# Nanobody substitutions against a peptidase M15A C-terminal domain-containing protein

Target sequence: MQMDIEFMERLEDLRGAYDKPMPVTSGYRCSNHNASVSKTGPSGPHTTGKAVDIQVSGEDAHKLMTLALYHGFTGVGVRQRGPHQARFLHLDTLEADAKRPRPTLWSY

Starting nanobody, numbered sequentially along the chain: EVQLVESGGGLVQTGDSLRLSCAASGSISRYYSMAWFRQAPGKQRELVARVLSNGRTRYADFAKVRFTISRDTAKQTVYLQMSSLRPEDTAVYYCAVLVGINKYWGQGTQVTVSS

Co-folded model of the target and the binder:
């Protein structure tokens, strides 16, 4: 119930196309938790059930991002610096609104 | 445009087996998945089984033991082998193809299992 059903279907298709381990390091976050760990506050993407963070780096991150765009992930956040264990891609399927452009790419 | 041709439905008796087929025609990228859904009278459409683009499969709980999904990638065809059929398996079975952001549905094939 916390994760959107259509989002999960799209994520499964992405997983099939990527065909490598895809460690999810963050999924659904409630408003209080998201505010404590993210600059997006109590209403950020992970509060919608339509966002995940995936631990991935380098060439694999390039491949995963390419396939994510093909599969309609509209929000892509890139963290590809620092220790390899801390590198990730944020992927979401949110639509644009007044304060949140989509499709969009950003870096951390 | 993707077109789906379903076959293999029909009237069978409890305990029988049945194999459904669904062929997708048209130009499809290599990153697609195929699935079977079913809808019994008065109920919502539900996933039966799914085969991902890498060949991995997923099953609804009711289907895990008695049903097998498989795919012939060269023919863009998905199969559903159904065994030990029961009256509660009576439904219209729908094929679906998922390609990127697009989802295509077949017209459905009736499966009726008599006691």
């Amino acid at each position: 119930m916390q994760m959107d059903i259509e989002f999960m279907e799209r994520l499964e298709d992405l997983r099939g196309a990527y065909d490598k381990p895809m460690p999810v390091t963050s999924g659904y976050r409630c408003s209080n938790h998201n505010a404590s760990v993210s600059k997006t506050g109590p209403s950020g993407p992970h509060t919608t059930g339509k966002a995940v963070d995936i631990q991935v780096s380098g060439e694999d991150a390039h491949k995963l991002m390419t396939l994510a765009l093909y599969h309609g992930f509209t929000g892509v956040g890139v963290r590809q610096r620092g220790p390899h264990q801390a590198r990730f891609l944020h992927l979401d399927t949110l639509e644009a609104d007044a304060k949140r452009p989509r499709p969009t790419l950003w870096s951390y | 445009e993707v077109q789906l041709v379903e076959s293999g439905g029909g009237l069978v008796q409890t305990g029988d087996s049945l194999r459904l087929s669904c062929a997708a025609s048209g130009s499809i990228s290599r990153y697609y998945s195929m699935a079977w859904f079913r809808q019994a009278p008065g109920k919502q459409r539900e996933l039966v089984a799914r085969v991902l683009s890498n060949g991995r499969t997923r099953y609804a709980d009711f289907a895990k033991v008695r049903f097998t999904i498989s795919r012939d990638t060269a023919k863009q065809t998905v199969y559903l082998q159904m065994s030990s059929l029961r009256p509660e398996d009576t439904a219209v079975y729908y094929c679906a193809v998922l390609v990127g952001i697009n989802k295509y549905w077949g017209q459905g094939t009736q499966v009726t299992v008599s006691s």

All structures, and every verdict on whether binding rises, falls or holds, are computed rather than measured.

## Ser29 to Asn, Leu52 to Ser

This mutant gives a predicted affinity loss, so the starting design remains the reference. In that design, Ser29 in CDR1 hydrogen-bonds to the target's Tyr70, and Leu52 in CDR2 rests against the target's Glu12 and Gly16. Serine offers less packing surface than leucine, but the mutant has no reliable pose to show which substitution matters.

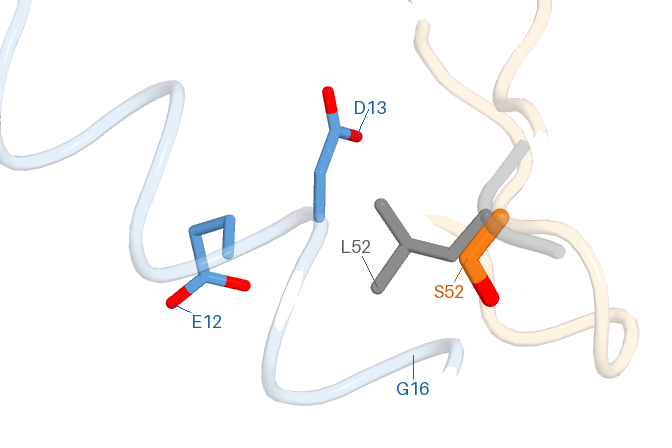
Leu52 to Ser, overlaid on the reference pose by target Glu12, Asp13 and Gly16, with the old side chain gray, the new one orange and target residues blue. These views use one predicted model apiece and draw its polar contacts as dashes; the text counts only contacts that most of the models share.

## Tyr31 to Phe, Arg50 to Asn, Arg58 to Met

The computed outcome is a destabilized complex. In the reference, Tyr31 in CDR1 touches target Ala17 and Leu67, while CDR2's Arg50 and Arg58 form salt bridges with target Asp13 and Glu12, respectively. The mutant's placement is uncertain, though removing positive charge opposite an acidic helix is a plausible cost.

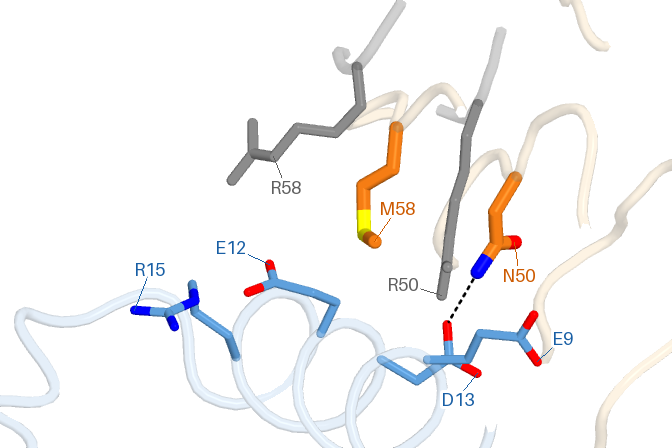
Arg50 to Asn and Arg58 to Met, with target Glu9, Glu12, Asp13 and Arg15.

## Ser29 to Phe, Leu98 to Ile, Lys103 to Arg

Placed in the reference, these leave predicted binding about where it was, and they are not kept. CDR3's Leu98 loses its packing and Lys103 its salt bridge, both with target Glu9. Phe29 and Ile98 find no lasting partner, and Arg103 only grazes target Glu6. The pose shifts, and new contacts, such as binder Tyr32 against target His71, may offset the losses.

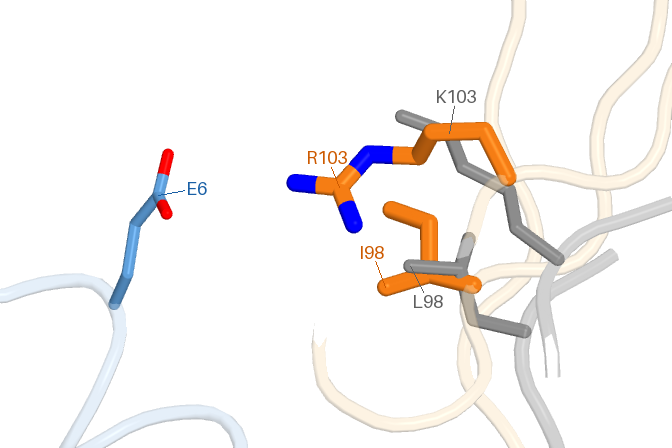
Leu98 to Ile and Lys103 to Arg near target Glu6, with the old binder overlaid on the new pose.

## Ser29 to Phe, Leu98 to Arg

This pair is predicted to benefit binding and becomes the reference. Phe29 replaces a hydrogen bond to target Tyr70 with packing. Where Leu98 only leaned on target Glu9, Arg98 forms salt bridges with Glu6, Glu9 and Asp13. That charge match likely outweighs the nearby positive charge of target Arg10, although Arg98 is not tested alone.

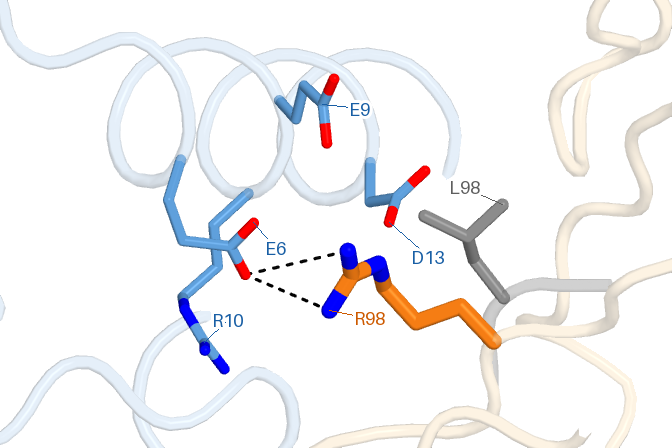
Leu98 to Arg among target Glu6, Glu9, Arg10 and Asp13.

## Tyr31 to Leu, Arg98 to His

These make modelled binding much weaker, with no dependable pose. Histidine is shorter than arginine and mostly neutral, so it probably cannot sustain Arg98's salt bridges. Leu31 also removes the ring that lies against target Ala17 and Leu67.

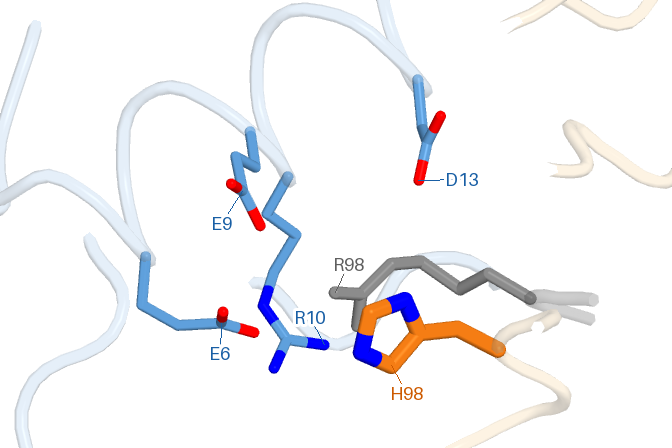
Arg98 to His, overlaid on the reference pose by target Glu6, Glu9, Arg10 and Asp13.

## Tyr31 to Glu, Gly100 to Lys

Predicted affinity drops sharply, and the docking becomes uncertain. Glu31 puts a charge where tyrosine meets the nonpolar target residues Ala17 and Leu67, probably a poor fit. Gly100 in CDR3 only skims target Arg10, Tyr70 and His71, and the effect of lysine there cannot be separated out.

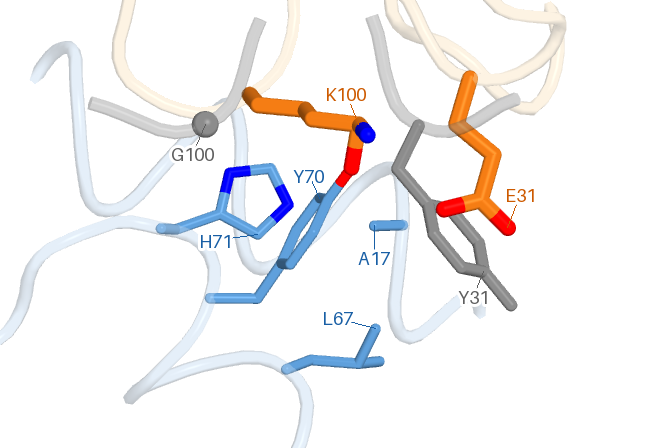
Tyr31 to Glu and Gly100 to Lys, with target Ala17, Leu67, Tyr70 and His71.

## Tyr32 to Phe, Ser33 to Thr, Ile101 to Phe

The computed result is a more stable complex, and this mutant becomes the reference. In CDR1, Phe32 settles against target Tyr70 and His71, where Tyr32 had no steady contact. Thr33 keeps serine's hydrogen bond to target Asp13 and adds packing. In CDR3, Phe101 lies against target Gly72 and Thr74, whereas isoleucine only brushed that area.

The binder's backbone also gains hydrogen bonds, from Tyr31 to target His71 and from Gly100 to target Arg10 and Tyr70. The closer fit apparently outweighs the contacts that Phe29, Tyr31 and Arg98 lose with target Tyr70, Ala17 and Glu6, respectively.

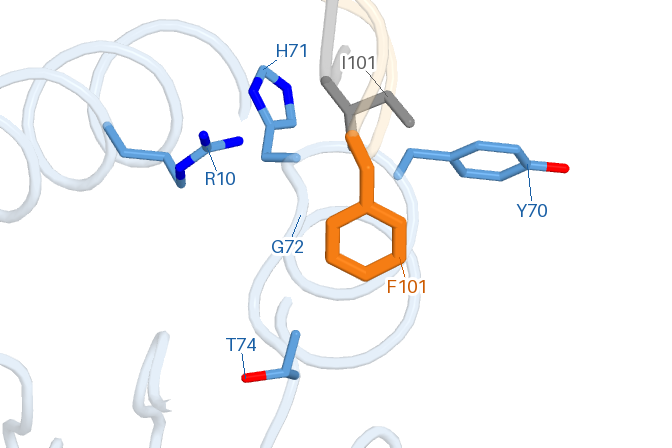
Ile101 to Phe, with target Arg10, Tyr70, His71, Gly72 and Thr74.

## Tyr31 to Lys, Phe32 to Tyr, Arg50 to His

In the reference, these shift predicted binding very unfavorably and leave no trustworthy pose. Arg50 bridges target Glu9, Glu12 and Asp13, which histidine is poorly equipped to do. Lys31 brings charge to the contact with target Leu67, and Tyr32 adds a hydroxyl to the ring beside target Tyr70 and His71. Any of them could contribute.

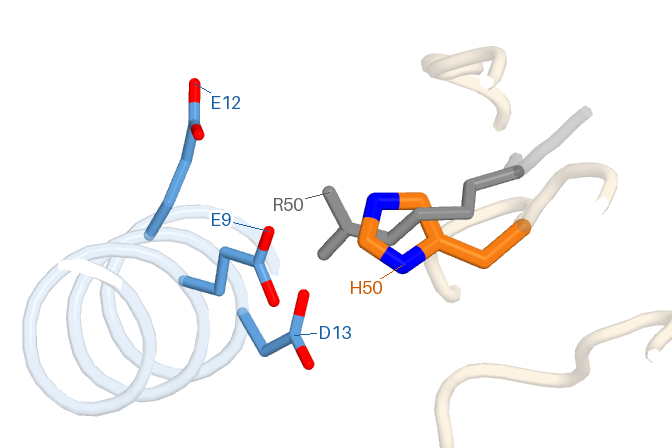
Arg50 to His beside target Glu9, Glu12 and Asp13.

## Arg56 to Asn

This substitution is predicted to be roughly neutral and is not carried forward. Neither side chain at this CDR2 position holds a steady target contact here, which may explain why the lost charge matters so little.

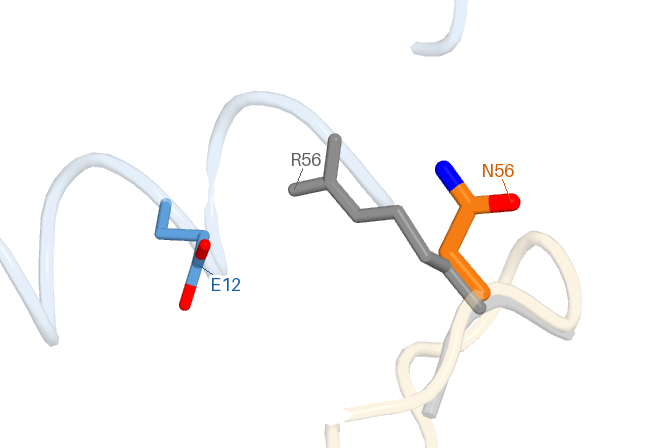
Arg56 to Asn near target Glu12.

## Ser53 to Leu, Phe101 to Glu

Modelled binding becomes far weaker, and the mutant cannot be placed with confidence. Ser53 in CDR2 hydrogen-bonds to the backbone of target Gly16 and Ala17, which a leucine side chain cannot do. Glu101 swaps the ring on target Gly72 and Thr74 for a charge that is costly to bury.

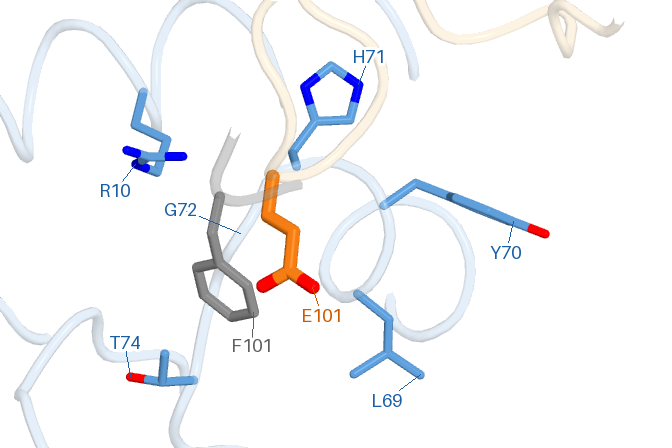
Phe101 to Glu, overlaid on the reference pose near target Arg10, Tyr70, His71, Gly72 and Thr74.

## Tyr31 to Ser, Phe32 to Leu

The mutant shows a large predicted affinity loss. Both CDR1 rings go, Tyr31 from target Leu67 and Phe32 from target Tyr70 and His71. Smaller side chains may cover this helix poorly, but there is no reliable pose to check.

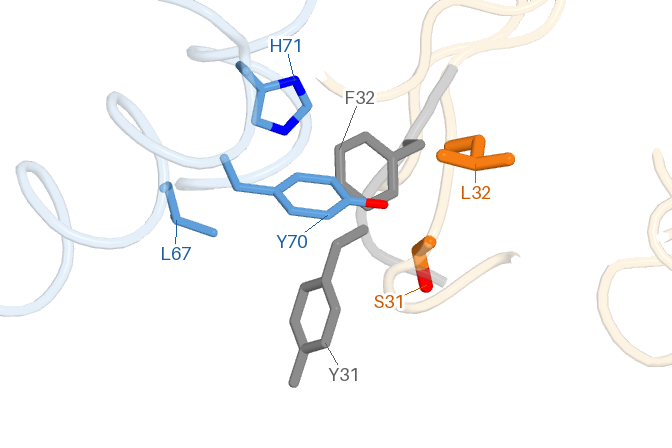
Tyr31 to Ser and Phe32 to Leu, with target Leu67, Tyr70 and His71.

## Gly100 to Arg

The substitution is computed to stabilize the complex and joins the reference. Arg100 preserves glycine's backbone hydrogen bonds to target Arg10 and Tyr70, and its side chain adds packing against Tyr70. No salt bridge appears, so the gain probably comes from that extra contact surface.

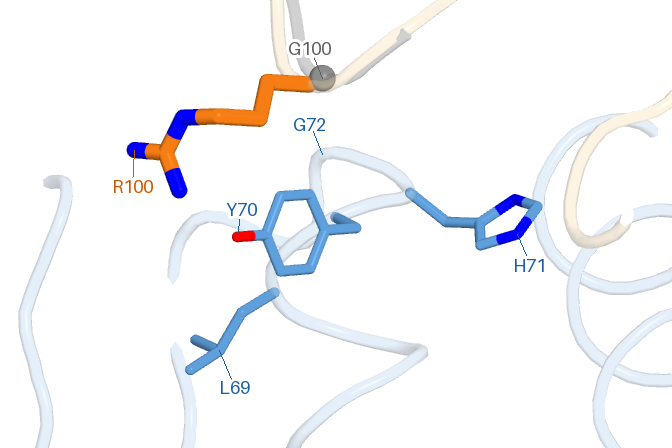
Gly100 to Arg beside target Leu69, Tyr70, His71 and Gly72.

## Thr33 to Trp, Arg100 to Lys

Added to the reference, these move predicted binding steeply downward, with no convincing pose. Tryptophan is probably too bulky for the spot where Thr33 hydrogen-bonds to target Asp13. Lys100 keeps the charge but lacks arginine's flat end group, which might matter against target Tyr70.

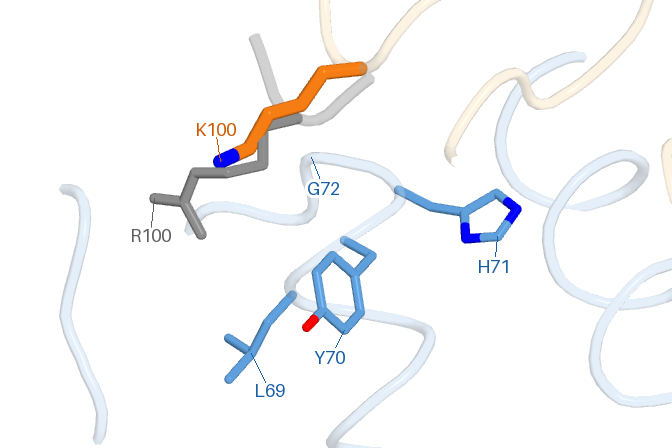
Arg100 to Lys, with target Leu69, Tyr70, His71 and Gly72.

## Phe32 to Tyr, Arg100 to Gly

This pair is predicted to be strongly detrimental. Gly100 retains the backbone hydrogen bonds but gives up packing on target Tyr70, undoing the previous gain. Tyr32 still touches target Tyr70 and His71, so the contacts do not reveal any cost of its hydroxyl.

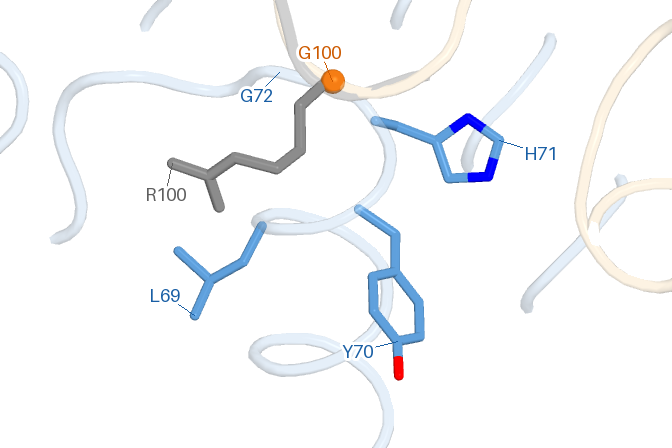
Arg100 to Gly beside target Leu69, Tyr70, His71 and Gly72.

## Leu52 to Thr, Lys103 to Arg

Together these make modelled binding stronger, and both enter the reference. Thr52 trades leucine's packing on target Glu12 for glancing contact with Glu12, Asp13 and Gly16. Arg103 just reaches target Glu9, where Lys103 no longer had a steady partner. Such faint contacts do not explain the gain.

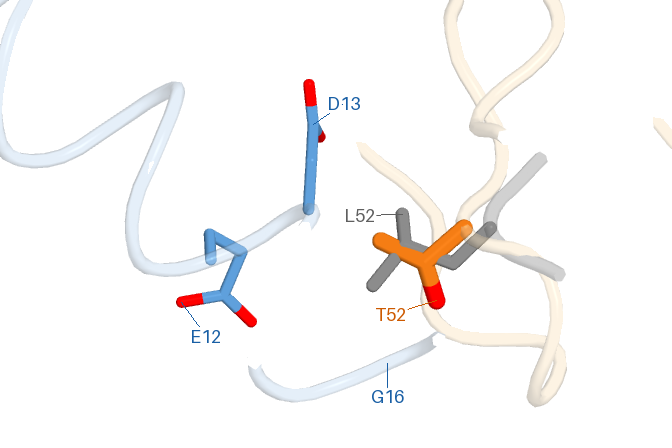
Leu52 to Thr, with target Glu12, Asp13 and Gly16.

## Asn54 to Arg, Arg100 to Thr, Phe101 to Leu

Predicted affinity falls a long way, and the pose shifts. Asn54 in CDR2 touches target Gly16 and hydrogen-bonds to Asp19, whereas Arg54 lies against Glu12. Thr100 keeps its contacts with target Tyr70 but loses the backbone hydrogen bond to Arg10. Leu101 leaves target Gly72 and Thr74 for Pro103. Binder Tyr31 also lets go of target Leu67 and His71, so the damage seems widely spread.

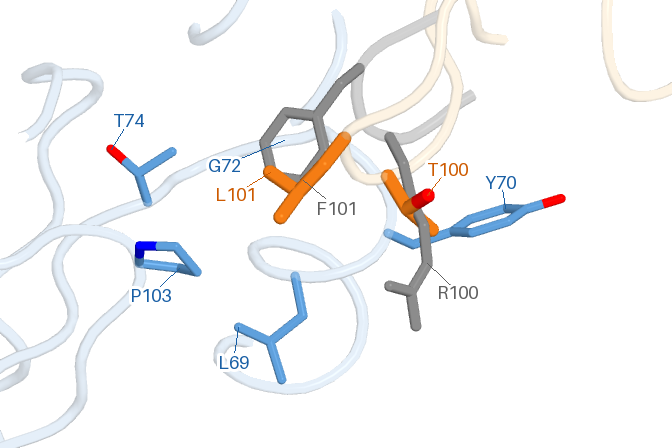
Arg100 to Thr and Phe101 to Leu, with target Leu69, Tyr70, Gly72, Thr74 and Pro103.

## Phe32 to Tyr, Thr33 to Ala, Arg100 to Gly

The computed outcome is a much less stable complex. Tyr32 again keeps the ring contacts, and Gly100 again loses packing on target Tyr70. Ala33 touches target Asp13 but has no hydroxyl for threonine's hydrogen bond. The other two substitutions already fare badly together, so alanine's share is unknown.

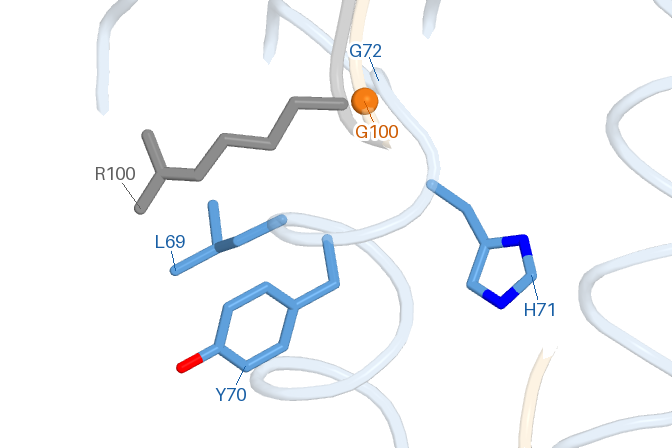
Arg100 to Gly near target Leu69, Tyr70, His71 and Gly72.

## Phe32 to Ser, Arg58 to Tyr

In the reference, these shift predicted binding unfavorably. Ser32 hydrogen-bonds to target Tyr70 instead of packing on Tyr70 and His71. Tyr58 hydrogen-bonds to target Glu12, where Arg58 by now only grazed Glu9. Binder Ile28, Tyr31 and Val99 pick up contacts with target Tyr70, apparently too little to repay the missing ring and Arg50's lost salt bridge to target Glu9.

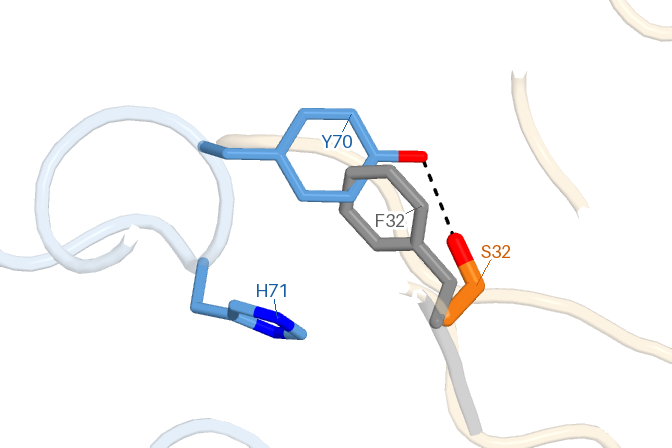
Phe32 to Ser beside target Tyr70 and His71.

## Phe101 to Ile

This reversion is predicted to be detrimental and is not kept. Isoleucine only skims target Arg10 and Gly72, while phenylalanine lies against Gly72 and Thr74. As a lone substitution, it shows that Phe101 itself contributes in the model, probably through its broad, flat ring.

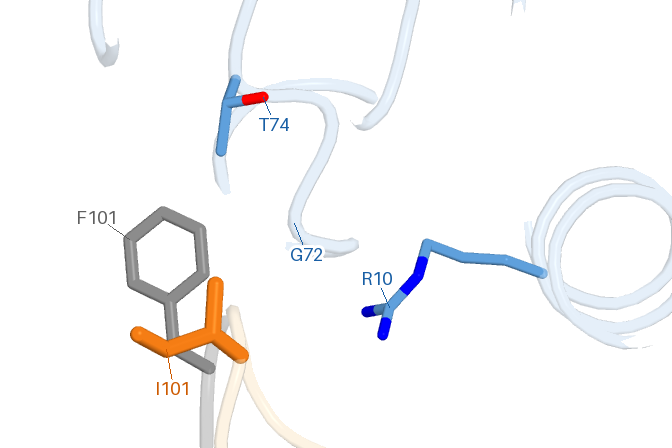
Phe101 to Ile, with target Arg10, Gly72 and Thr74.

## The final design

The best design is the reference established by Leu52 to Thr and Lys103 to Arg. It also carries Phe29, Phe32, Thr33, Arg98, Arg100 and Phe101. It has a confidently modelled interface and is predicted to bind far better than the starting nanobody.

Final sequence: EVQLVESGGGLVQTGDSLRLSCAASGSIFRYFTMAWFRQAPGKQRELVARVTSNGRTRYADFAKVRFTISRDTAKQTVYLQMSSLRPEDTAVYYCAVRVRFNRYWGQGTQVTVSS

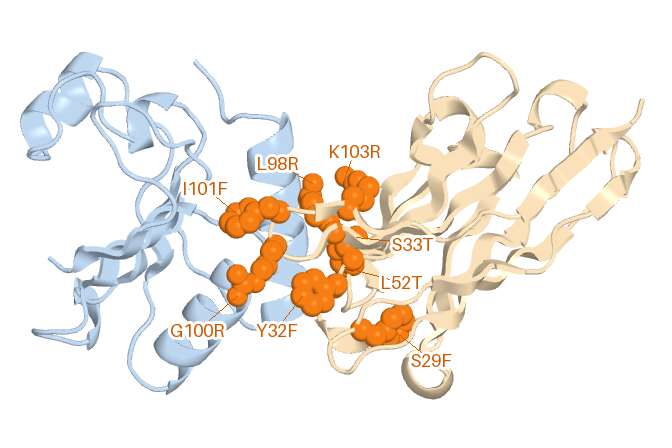
The whole final complex, with the target pale blue, the binder pale orange and side chains that differ from the start as orange spheres.

## What this target wants from a binder

Opposite the target's acidic helix, the predictions favor arginine at binder positions 50 and 98 to pair with Glu9 and Asp13, plus a small hydroxyl-bearing residue at 33 for Asp13. Binder Ser53 and Asn54 supply hydrogen bonds to the target's Gly16 and Ala17 backbone and to Asp19, respectively. Binder Arg56 reaches target Glu12 in the final model, though it was dispensable earlier.

Along the target's Leu67 to Thr74 stretch, the predictions favor broad packing surfaces: binder Tyr31 on Leu67, Phe32 on Tyr70 and His71, Arg100 on Tyr70, and Phe101 on Gly72 and Thr74. Backbone hydrogen bonds from binder positions 31 and 100 accompany that packing.

The predictions disfavor mutants that remove these rings or replace them with charges, strip the arginines from 50, 98 or 100, or put bulky residues at 33 or 53. Only the preferences for Arg100 over glycine and Phe101 over isoleucine rest on single substitutions. The others are inferred from combined changes and modelled contacts.